The site on this Pseudomonadota VOC domain-containing protein poses a problem of covering a largely nonpolar surface without stranding its polar groups. Strands and helices present aliphatic and aromatic side chains, while nearby loops bring charges and backbone groups that need either water or a partner. The binder is a 70-residue miniprotein that meets this surface with two helices.

Target sequence: MKRLHIHMSVEDLSRSIGFYSALFASQPTMVKSDYAKWMLEDPRVNFAISTRGREPGLDHLGIQVETGDELQEVYARLRQAGGDIIEQGQTTCCYARSEKSWIDDPAGIAWETFRTTGESTDYGDGSGENGARVAHEKPAEKPSACCAPQAAPKQSSACC

Starting binder: SEEESWERFLRLMAQASIDQLRNGGSVVIADSVIYIAAAVVADTGSPKLKRVYEELKAEHDRVKAEVARQ

Structure prediction before any mutation:
């Protein structure tokens, strides 16, 4: 059974917590100084917000799967879509251990596909099992290439 | 059903997005909500949710154009 993960970057965490708590009729499952998360059950959504200096909007999406077979099925579909999957193997992020990968969609939105394999007392930094951070770990940064329309949802018609 | 739960979620997010657009809110956040709807359709493969997405996108685009004219 899959769960959709949504991560939105916001400008004001406290106001956004108020807004989304009202919208979902639920308090966040976890709150940090720069992060909040709702684990919704109807439907099954992992909805997270953060304020880490990024431009407001969709930071990334994710597909949480339950089994290794489901993980490989999603990887196969993403490869057929023409994307370069960055597999990280086991990683620790957001107080969880997971096997995960990243791919950018045509609009520049990063997709995390992951299977949670355990809990962690550490937040983690998203490093893969090889210890190196992949370039797509936090792909919410706007394209810096001059005049190139990168696939971020935020329109950037101005050249850098 | 799971499909009905997704429809309620998408309509809730989309209505909040439209309300923000009409009140001078972020176009980027509103566009992101429609992107989430497309992602749900892709993940579920549901023809019903695809029709819901098309409805929500059409209304989103209409409101976005209306606000831009003001």
């Amino acid at each position: 059974m899959k769960r959709l993960h949504i991560h939105m970057s916001v400008e004001d965490l406290s106001r956004s917590i108020g807004f989304y708590s009202a919208l979902f009729a639920s308090q966040p499952t976890m709150v940090k100084s720069d992060y909040a998360k709702w684990m919704l059950e109807d439907p099954r959504v992992n909805f997270a917000i953060s304020t880490r200096g990024r431009e407001p909007g969709l930071d990334h999406l994710g597909i949480q799967v339950e089994t290794g077979d489901e993980l490989q099925e999603v990887y196969a579909r993403l490869r057929q879509a023409g994307g370069d999957i960055i597999e990280q193997g086991q990683t620790t992020c957001c107080y969880a251990r997971s096997e995960k990968s990243w791919i950018d969609d045509p609009a520049g939105i990063a997709w995390e596909t992951f299977r949670t394999t355990g809990e962690s007392t550490d937040y983690g930094d998203g490093s893969g099992e090889n210890g190196a951070r992949v370039a797509h770990e936090k792909p919410a940064e706007k394209p810096s290439a001059c005049c190139a329309p990168q696939a971020a949802p935020k329109q950037s018609s101005a050249c850098c | 059903s799971e499909e009905e739960s997704w429809e309620r979620f998408l309509r809730l997010m989309a209505q909040a997005s439209i309300d923000q657009l009409r009140n001078g809110g972020s176009v980027v956040i509103a566009d992101s909500v429609i992107y989430i709807a497309a992602a749900v359709v892709a993940d579920t493969g549901s023809p019903k949710l695809k029709r819901v997405y098309e409805e929500l996108k059409a209304e989103h685009d209409r409101v976005k154009a209306e606000v831009a004219r003001q």

All structures and binding outcomes here are computational predictions, with nothing measured. Each variant is built on the reference, the best design so far, and compared with it. Swaps are always in the binder.

## Variant 1: A39→M

A39, on helix 2, rests against target W111. Versus the reference, A39→M is predicted to bind worse. No reliable complex emerges, so it is only an inference that methionine needs more room than this spot offers.

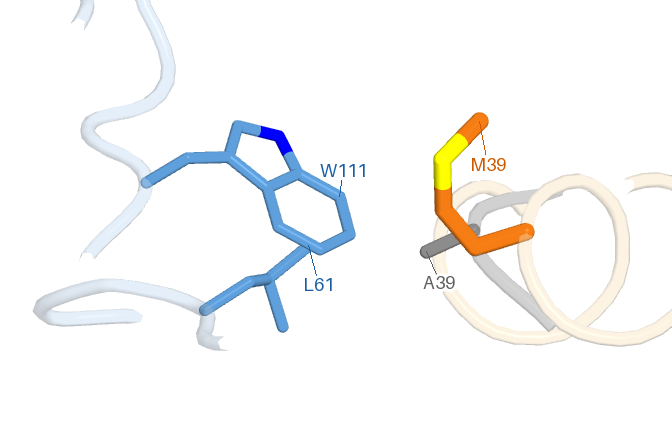
A39→M beside target L61 and W111, with the old side chain gray, the new one orange and target residues blue. In every panel, a dashed line is a polar contact in that particular model; the text counts only contacts that most of the models share.

## Variant 2: W6→D

W6, on helix 1, lies against target L4, P43 and V45. W6→D renders the binder less potent in predicted binding. Its placement is uncertain, but a carboxylate is presumably a poor substitute for a ring on this nonpolar patch.

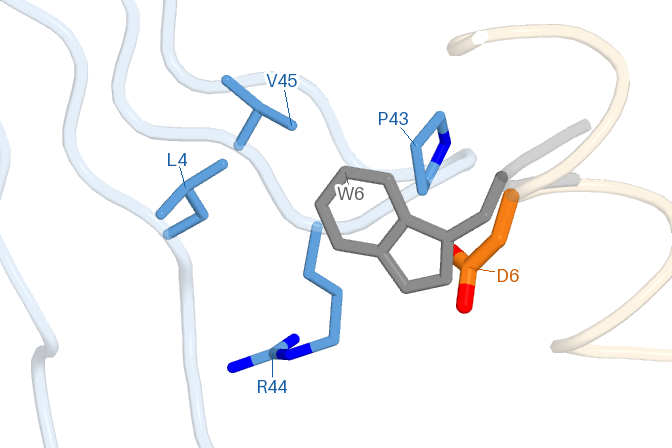
W6→D overlaid on the earlier pose, with target L4, P43, R44 and V45.

## Variant 3: W6→V

Valine now replaces the same tryptophan over target L4, P43 and V45. For this variant, binding probably deteriorates. The model cannot place it with confidence, but the result suggests that being nonpolar is insufficient without the ring's reach.

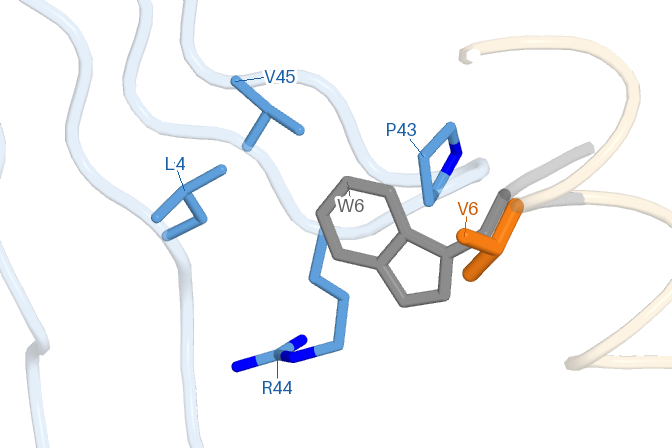
W6→V overlaid on the earlier pose, with target L4, P43, R44 and V45.

## Variant 4: L12→F

L12, on helix 1, meets target L23. L12→F is expected to bind worse than the reference. The new contacts are unresolved; perhaps a rigid ring fits against the target helix less readily than leucine does.

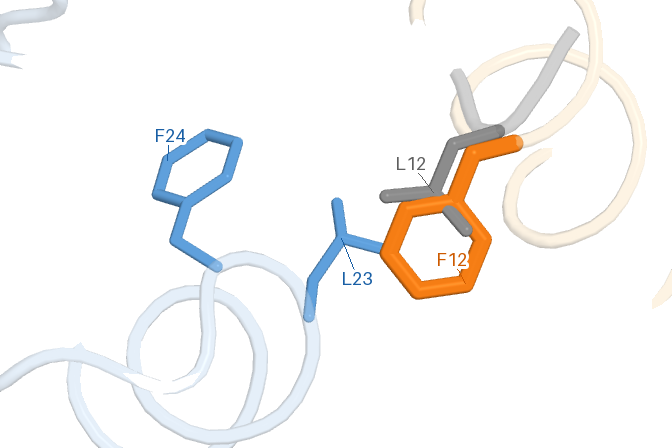
L12→F beside target L23 and F24.

## Variant 5: I36→D

I36, on helix 2, sits against target I6 and L58. I36→D makes the binder less potent at binding in the model. There is no dependable structure, but burying a charge among aliphatic side chains would likely cost hydration with nothing in return.

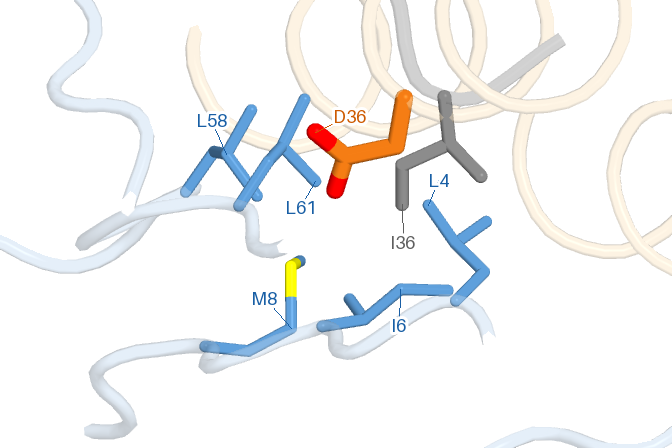
I36→D overlaid on the earlier pose, with target L4, I6, M8, L58 and L61.

## Variant 6: A16→W and A39→M

A16, on helix 1, touches target F19 and L23, while A39 touches target W111. With both enlarged, binding probably deteriorates. The docking is uncertain, and since A39→M is unfavorable alone, this pair says little about the tryptophan.

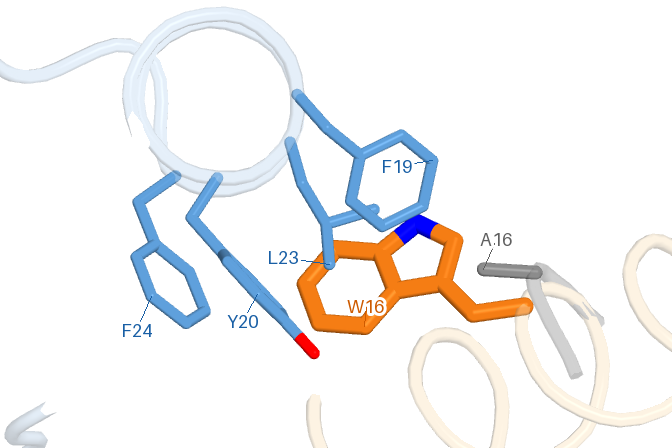
A16→W overlaid on the earlier pose, with target F19, Y20, L23 and F24.

## Variant 7: V33→F

V33, on helix 2, makes no consistent contact with the target. Versus the reference, still the starting design, V33→F is predicted to bind far better. The ring reaches target M8 and Y20, apparently filling space that valine leaves open, although binder M13 loses contact with target F47. The swap is carried forward.

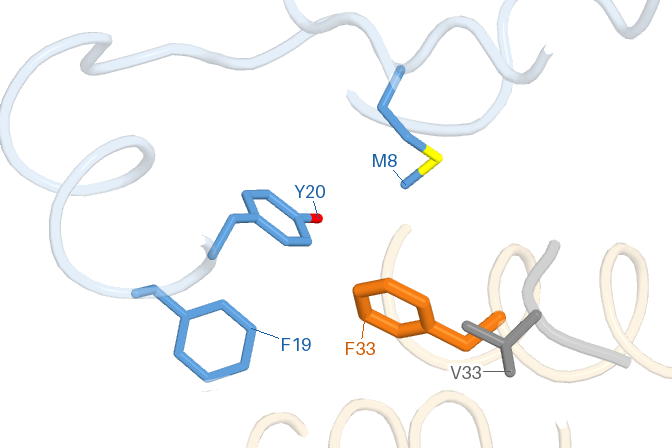
V33→F beside target M8, F19 and Y20.

## Variant 8: R8→Y

R8, on helix 1, forms a salt bridge with target D42. R8→Y leaves the binder far less potent in predicted binding. Tyrosine's position is unresolved, but it cannot supply the positive charge, and losing that pairing is the likely cost.

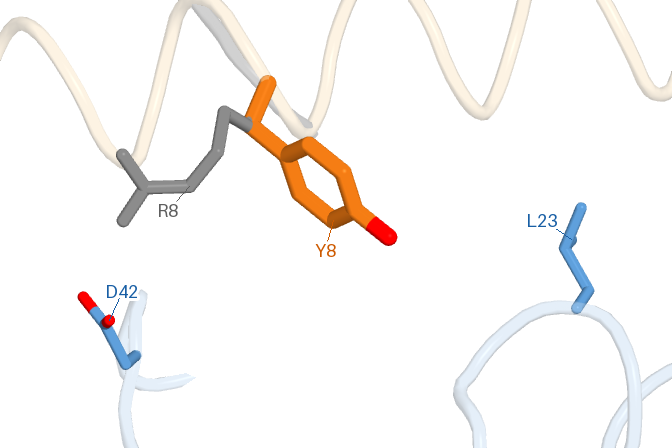
R8→Y overlaid on the earlier pose, with target L23 and D42.

## Variant 9: V40→M

V40, on helix 2, just grazes target L4. For the V40→M variant, binding probably deteriorates. Methionine finds no steady partner despite its length, and so small a change in contacts does not really explain the loss.

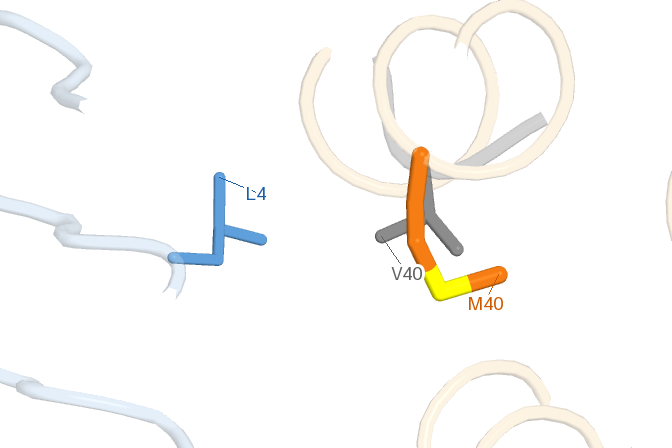
V40→M beside target L4.

## Variant 10: V28→I

V28, on helix 2, makes glancing contact with target P56. V28→I is predicted to bind about as well as the reference. Isoleucine also only brushes the proline, so its extra carbon presumably buries little. The reference keeps valine.

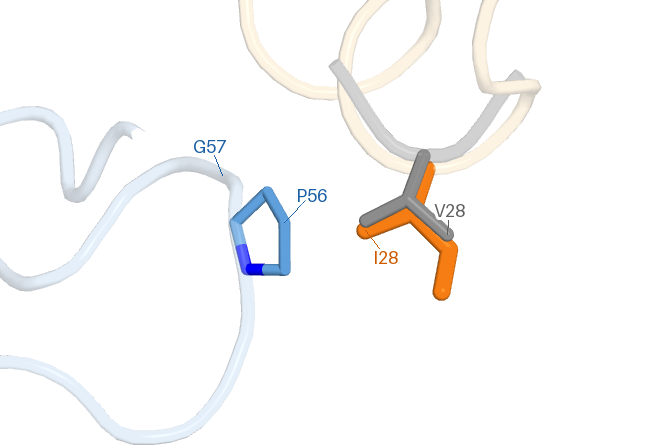
V28→I beside target P56 and G57.

## Variant 11: S5→A

S5, on helix 1, lies against target D42 and P43 and hydrogen-bonds to the aspartate. S5→A leaves predicted binding potency about the same. Alanine keeps both neighbors without the hydrogen bond, which may be worth little in competition with water. Serine stays.

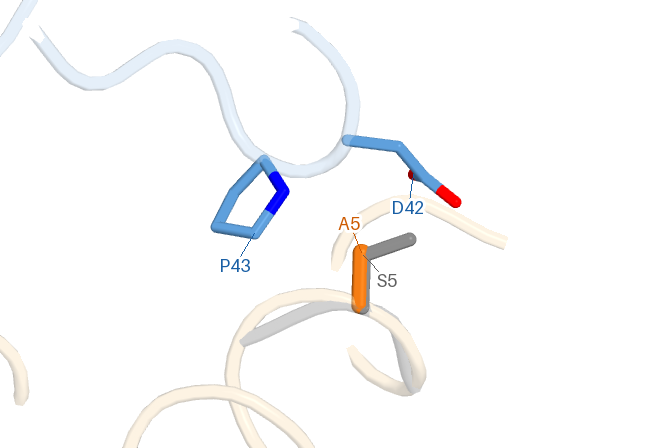
S5→A with the old binder overlaid on the new pose, beside target D42 and P43.

## Variant 12: W6→N

Asparagine replaces the tryptophan covering target L4, P43 and V45. For this variant, binding probably deteriorates sharply. N6 retains only a faint contact with target P43. Together with aspartate and valine, it suggests that small side chains, polar or not, leave too much of the patch uncovered.

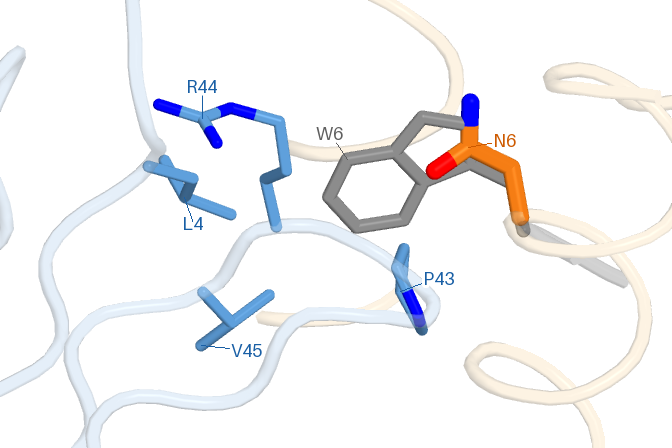
W6→N beside target L4, P43, R44 and V45.

## Variant 13: V40→W

Tryptophan replaces the valine that skims target L4. Versus the reference, V40→W is predicted to bind far worse. No trustworthy arrangement is found, though this and the methionine result hint that position 40 tolerates extra bulk poorly.

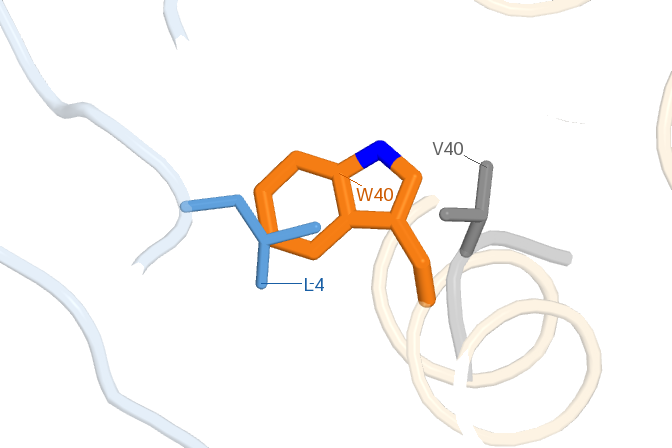
V40→W beside target L4.

## Variant 14: Y35→K

Y35, on helix 2, contacts target L58, L61, A107 and I109 and hydrogen-bonds to target D105. Y35→K renders the binder more potent in predicted binding, and joins the reference. Lysine keeps only target L58 and I109, so the contacts do not explain the gain. A flexible, positive side chain may suit the neighborhood of D105, but no salt bridge is seen.

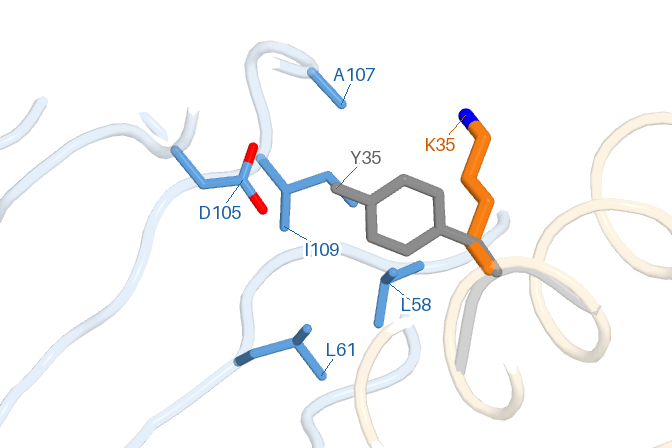
Y35→K beside target L58, L61, D105, A107 and I109.

## Variant 15: F9→I

F9, on helix 1, nestles against target I6, P43 and V45. For the F9→I variant, binding probably deteriorates. Isoleucine trades target I6 for L4, and its neighbors rearrange: binder L12 gains target F24 and P43, binder M13 gains target I6, and binder S5 loses target D42 and P43, hydrogen bond included. Helix 1 may be shifting to compensate, imperfectly, for the missing ring.

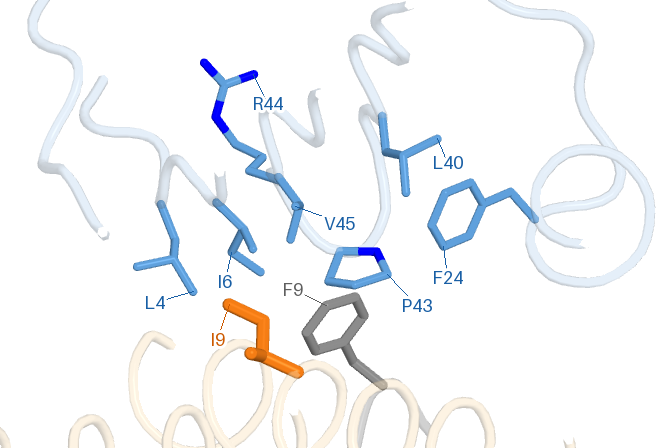
F9→I beside target L4, I6, F24, L40, P43, R44 and V45.

## Variant 16: A16→W

A16, against target F19 and L23, is now changed alone. A16→W is expected to bind far worse than the reference. Tryptophan touches the same pair, but binder M13, I29 and S32 lose target F24, P56 and G57, respectively. Losses on both helices suggest that the indole props the interface open.

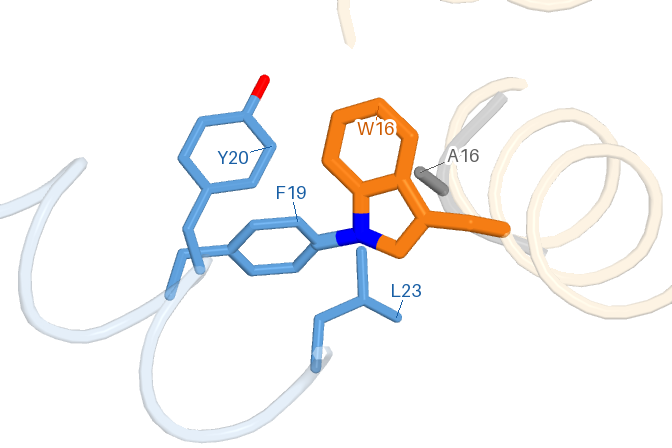
A16→W beside target F19, Y20 and L23.

## Variant 17: W6→F and D43→F

Binder W6 covers target L4, P43 and V45, while binder D43, on helix 2, has no stable target contact. Together, the swaps make the binder more potent in predicted binding, and both are kept.

F6 touches only target P43, while F43 reaches target K2, R3, L4 and I63. Binder F9 and L12 gain target F24, and target F19 exchanges binder A16 for F33. Plausibly F43 extends the buried surface while F6 preserves a ring by the proline, but neither swap is tested alone, so the credit cannot be divided.

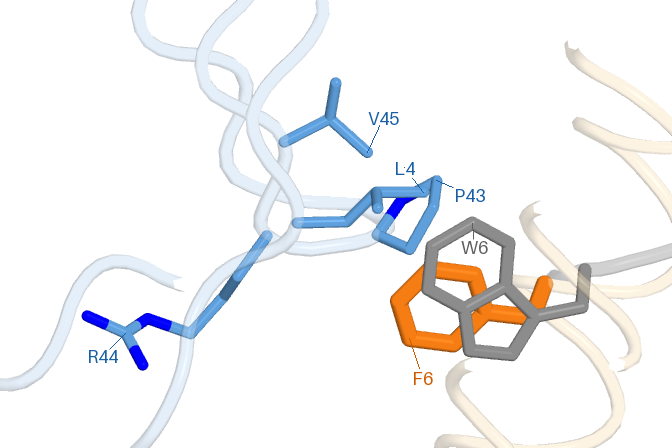
W6→F beside target L4, P43, R44 and V45.

## Variant 18: F33→W

F33 now lies against target F19 and Y20. For the F33→W variant, binding probably persists about unchanged. Tryptophan keeps both partners and adds a hydrogen bond to Y20; binder A42 gains target W111, while binder M13 loses target F24. These changes may offset one another, and phenylalanine stays.

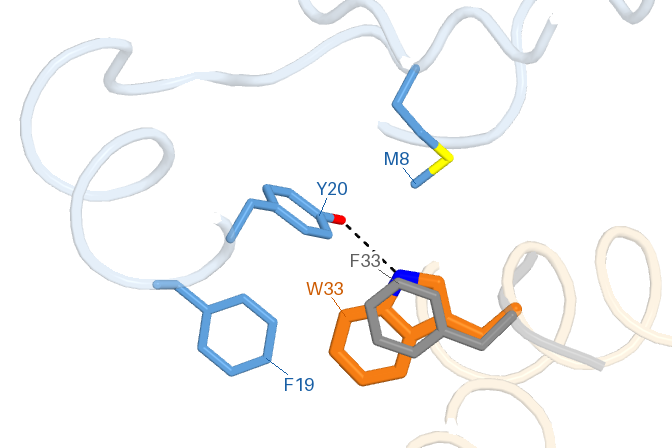
F33→W beside target M8, F19 and Y20.

## Variant 19: S32→W and A39→L

On helix 2, S32 fits against target M8, G57 and L58 and hydrogen-bonds to the L58 backbone, while A39 meets target L61 and W111. Versus the reference, the double swap is predicted to bind far worse. The complex cannot be modelled reliably. Crowding at either position or loss of the serine's hydrogen bond could be responsible.

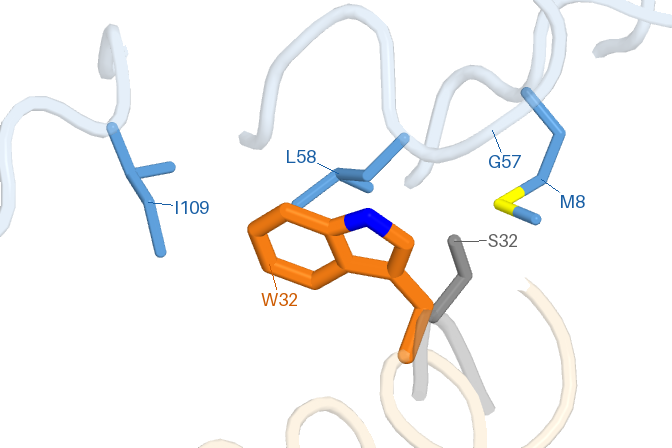
S32→W overlaid on the earlier pose, with target M8, G57, L58 and I109.

## What the target asks of a binder

The best design is variant 17, which carries W6→F, V33→F, Y35→K and D43→F. It is predicted to bind far better than the start, with a confidently modelled interface.

Final binder: SEEESFERFLRLMAQASIDQLRNGGSVVIADSFIKIAAAVVAFTGSPKLKRVYEELKAEHDRVKAEVARQ

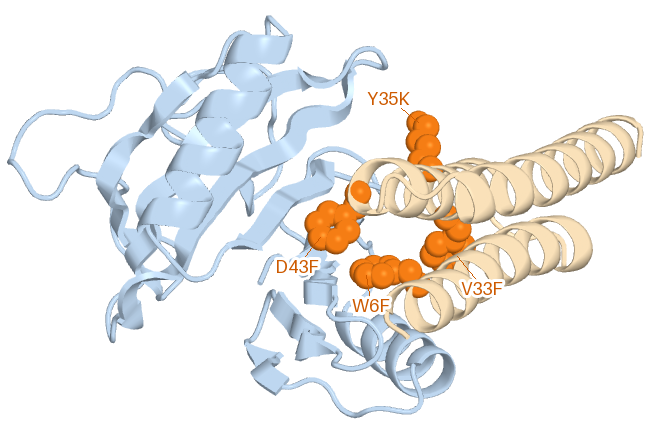
The final complex, with the target pale blue, the binder pale orange and side chains that differ from the start as orange spheres.

The predictions favor a broad nonpolar face with bulk in particular places. On helix 1, that means aromatic rings at binder positions 6 and 9 around target P43, leucine at 12 against target L23 and F24, and arginine at 8 to pair with target D42. On helix 2, they favor phenylalanine or tryptophan at 33 against target F19 and Y20, isoleucine at 36 over target I6 and M8, and lysine over tyrosine at 35. Phenylalanine at 43 is supported only in combination with F6.

Where the surfaces appear to approach closely, the predictions favor small residues: alanine at binder positions 16 and 39 and, less certainly, serine at 32 with its hydrogen bond to the target backbone. Conservative swaps at 5 and 28 matter little. The changes they disfavor are giving up the rings at 6 or 9, removing the charge at 8, putting a carboxylate at 36, and adding bulk at 12, 16, 39 or 40.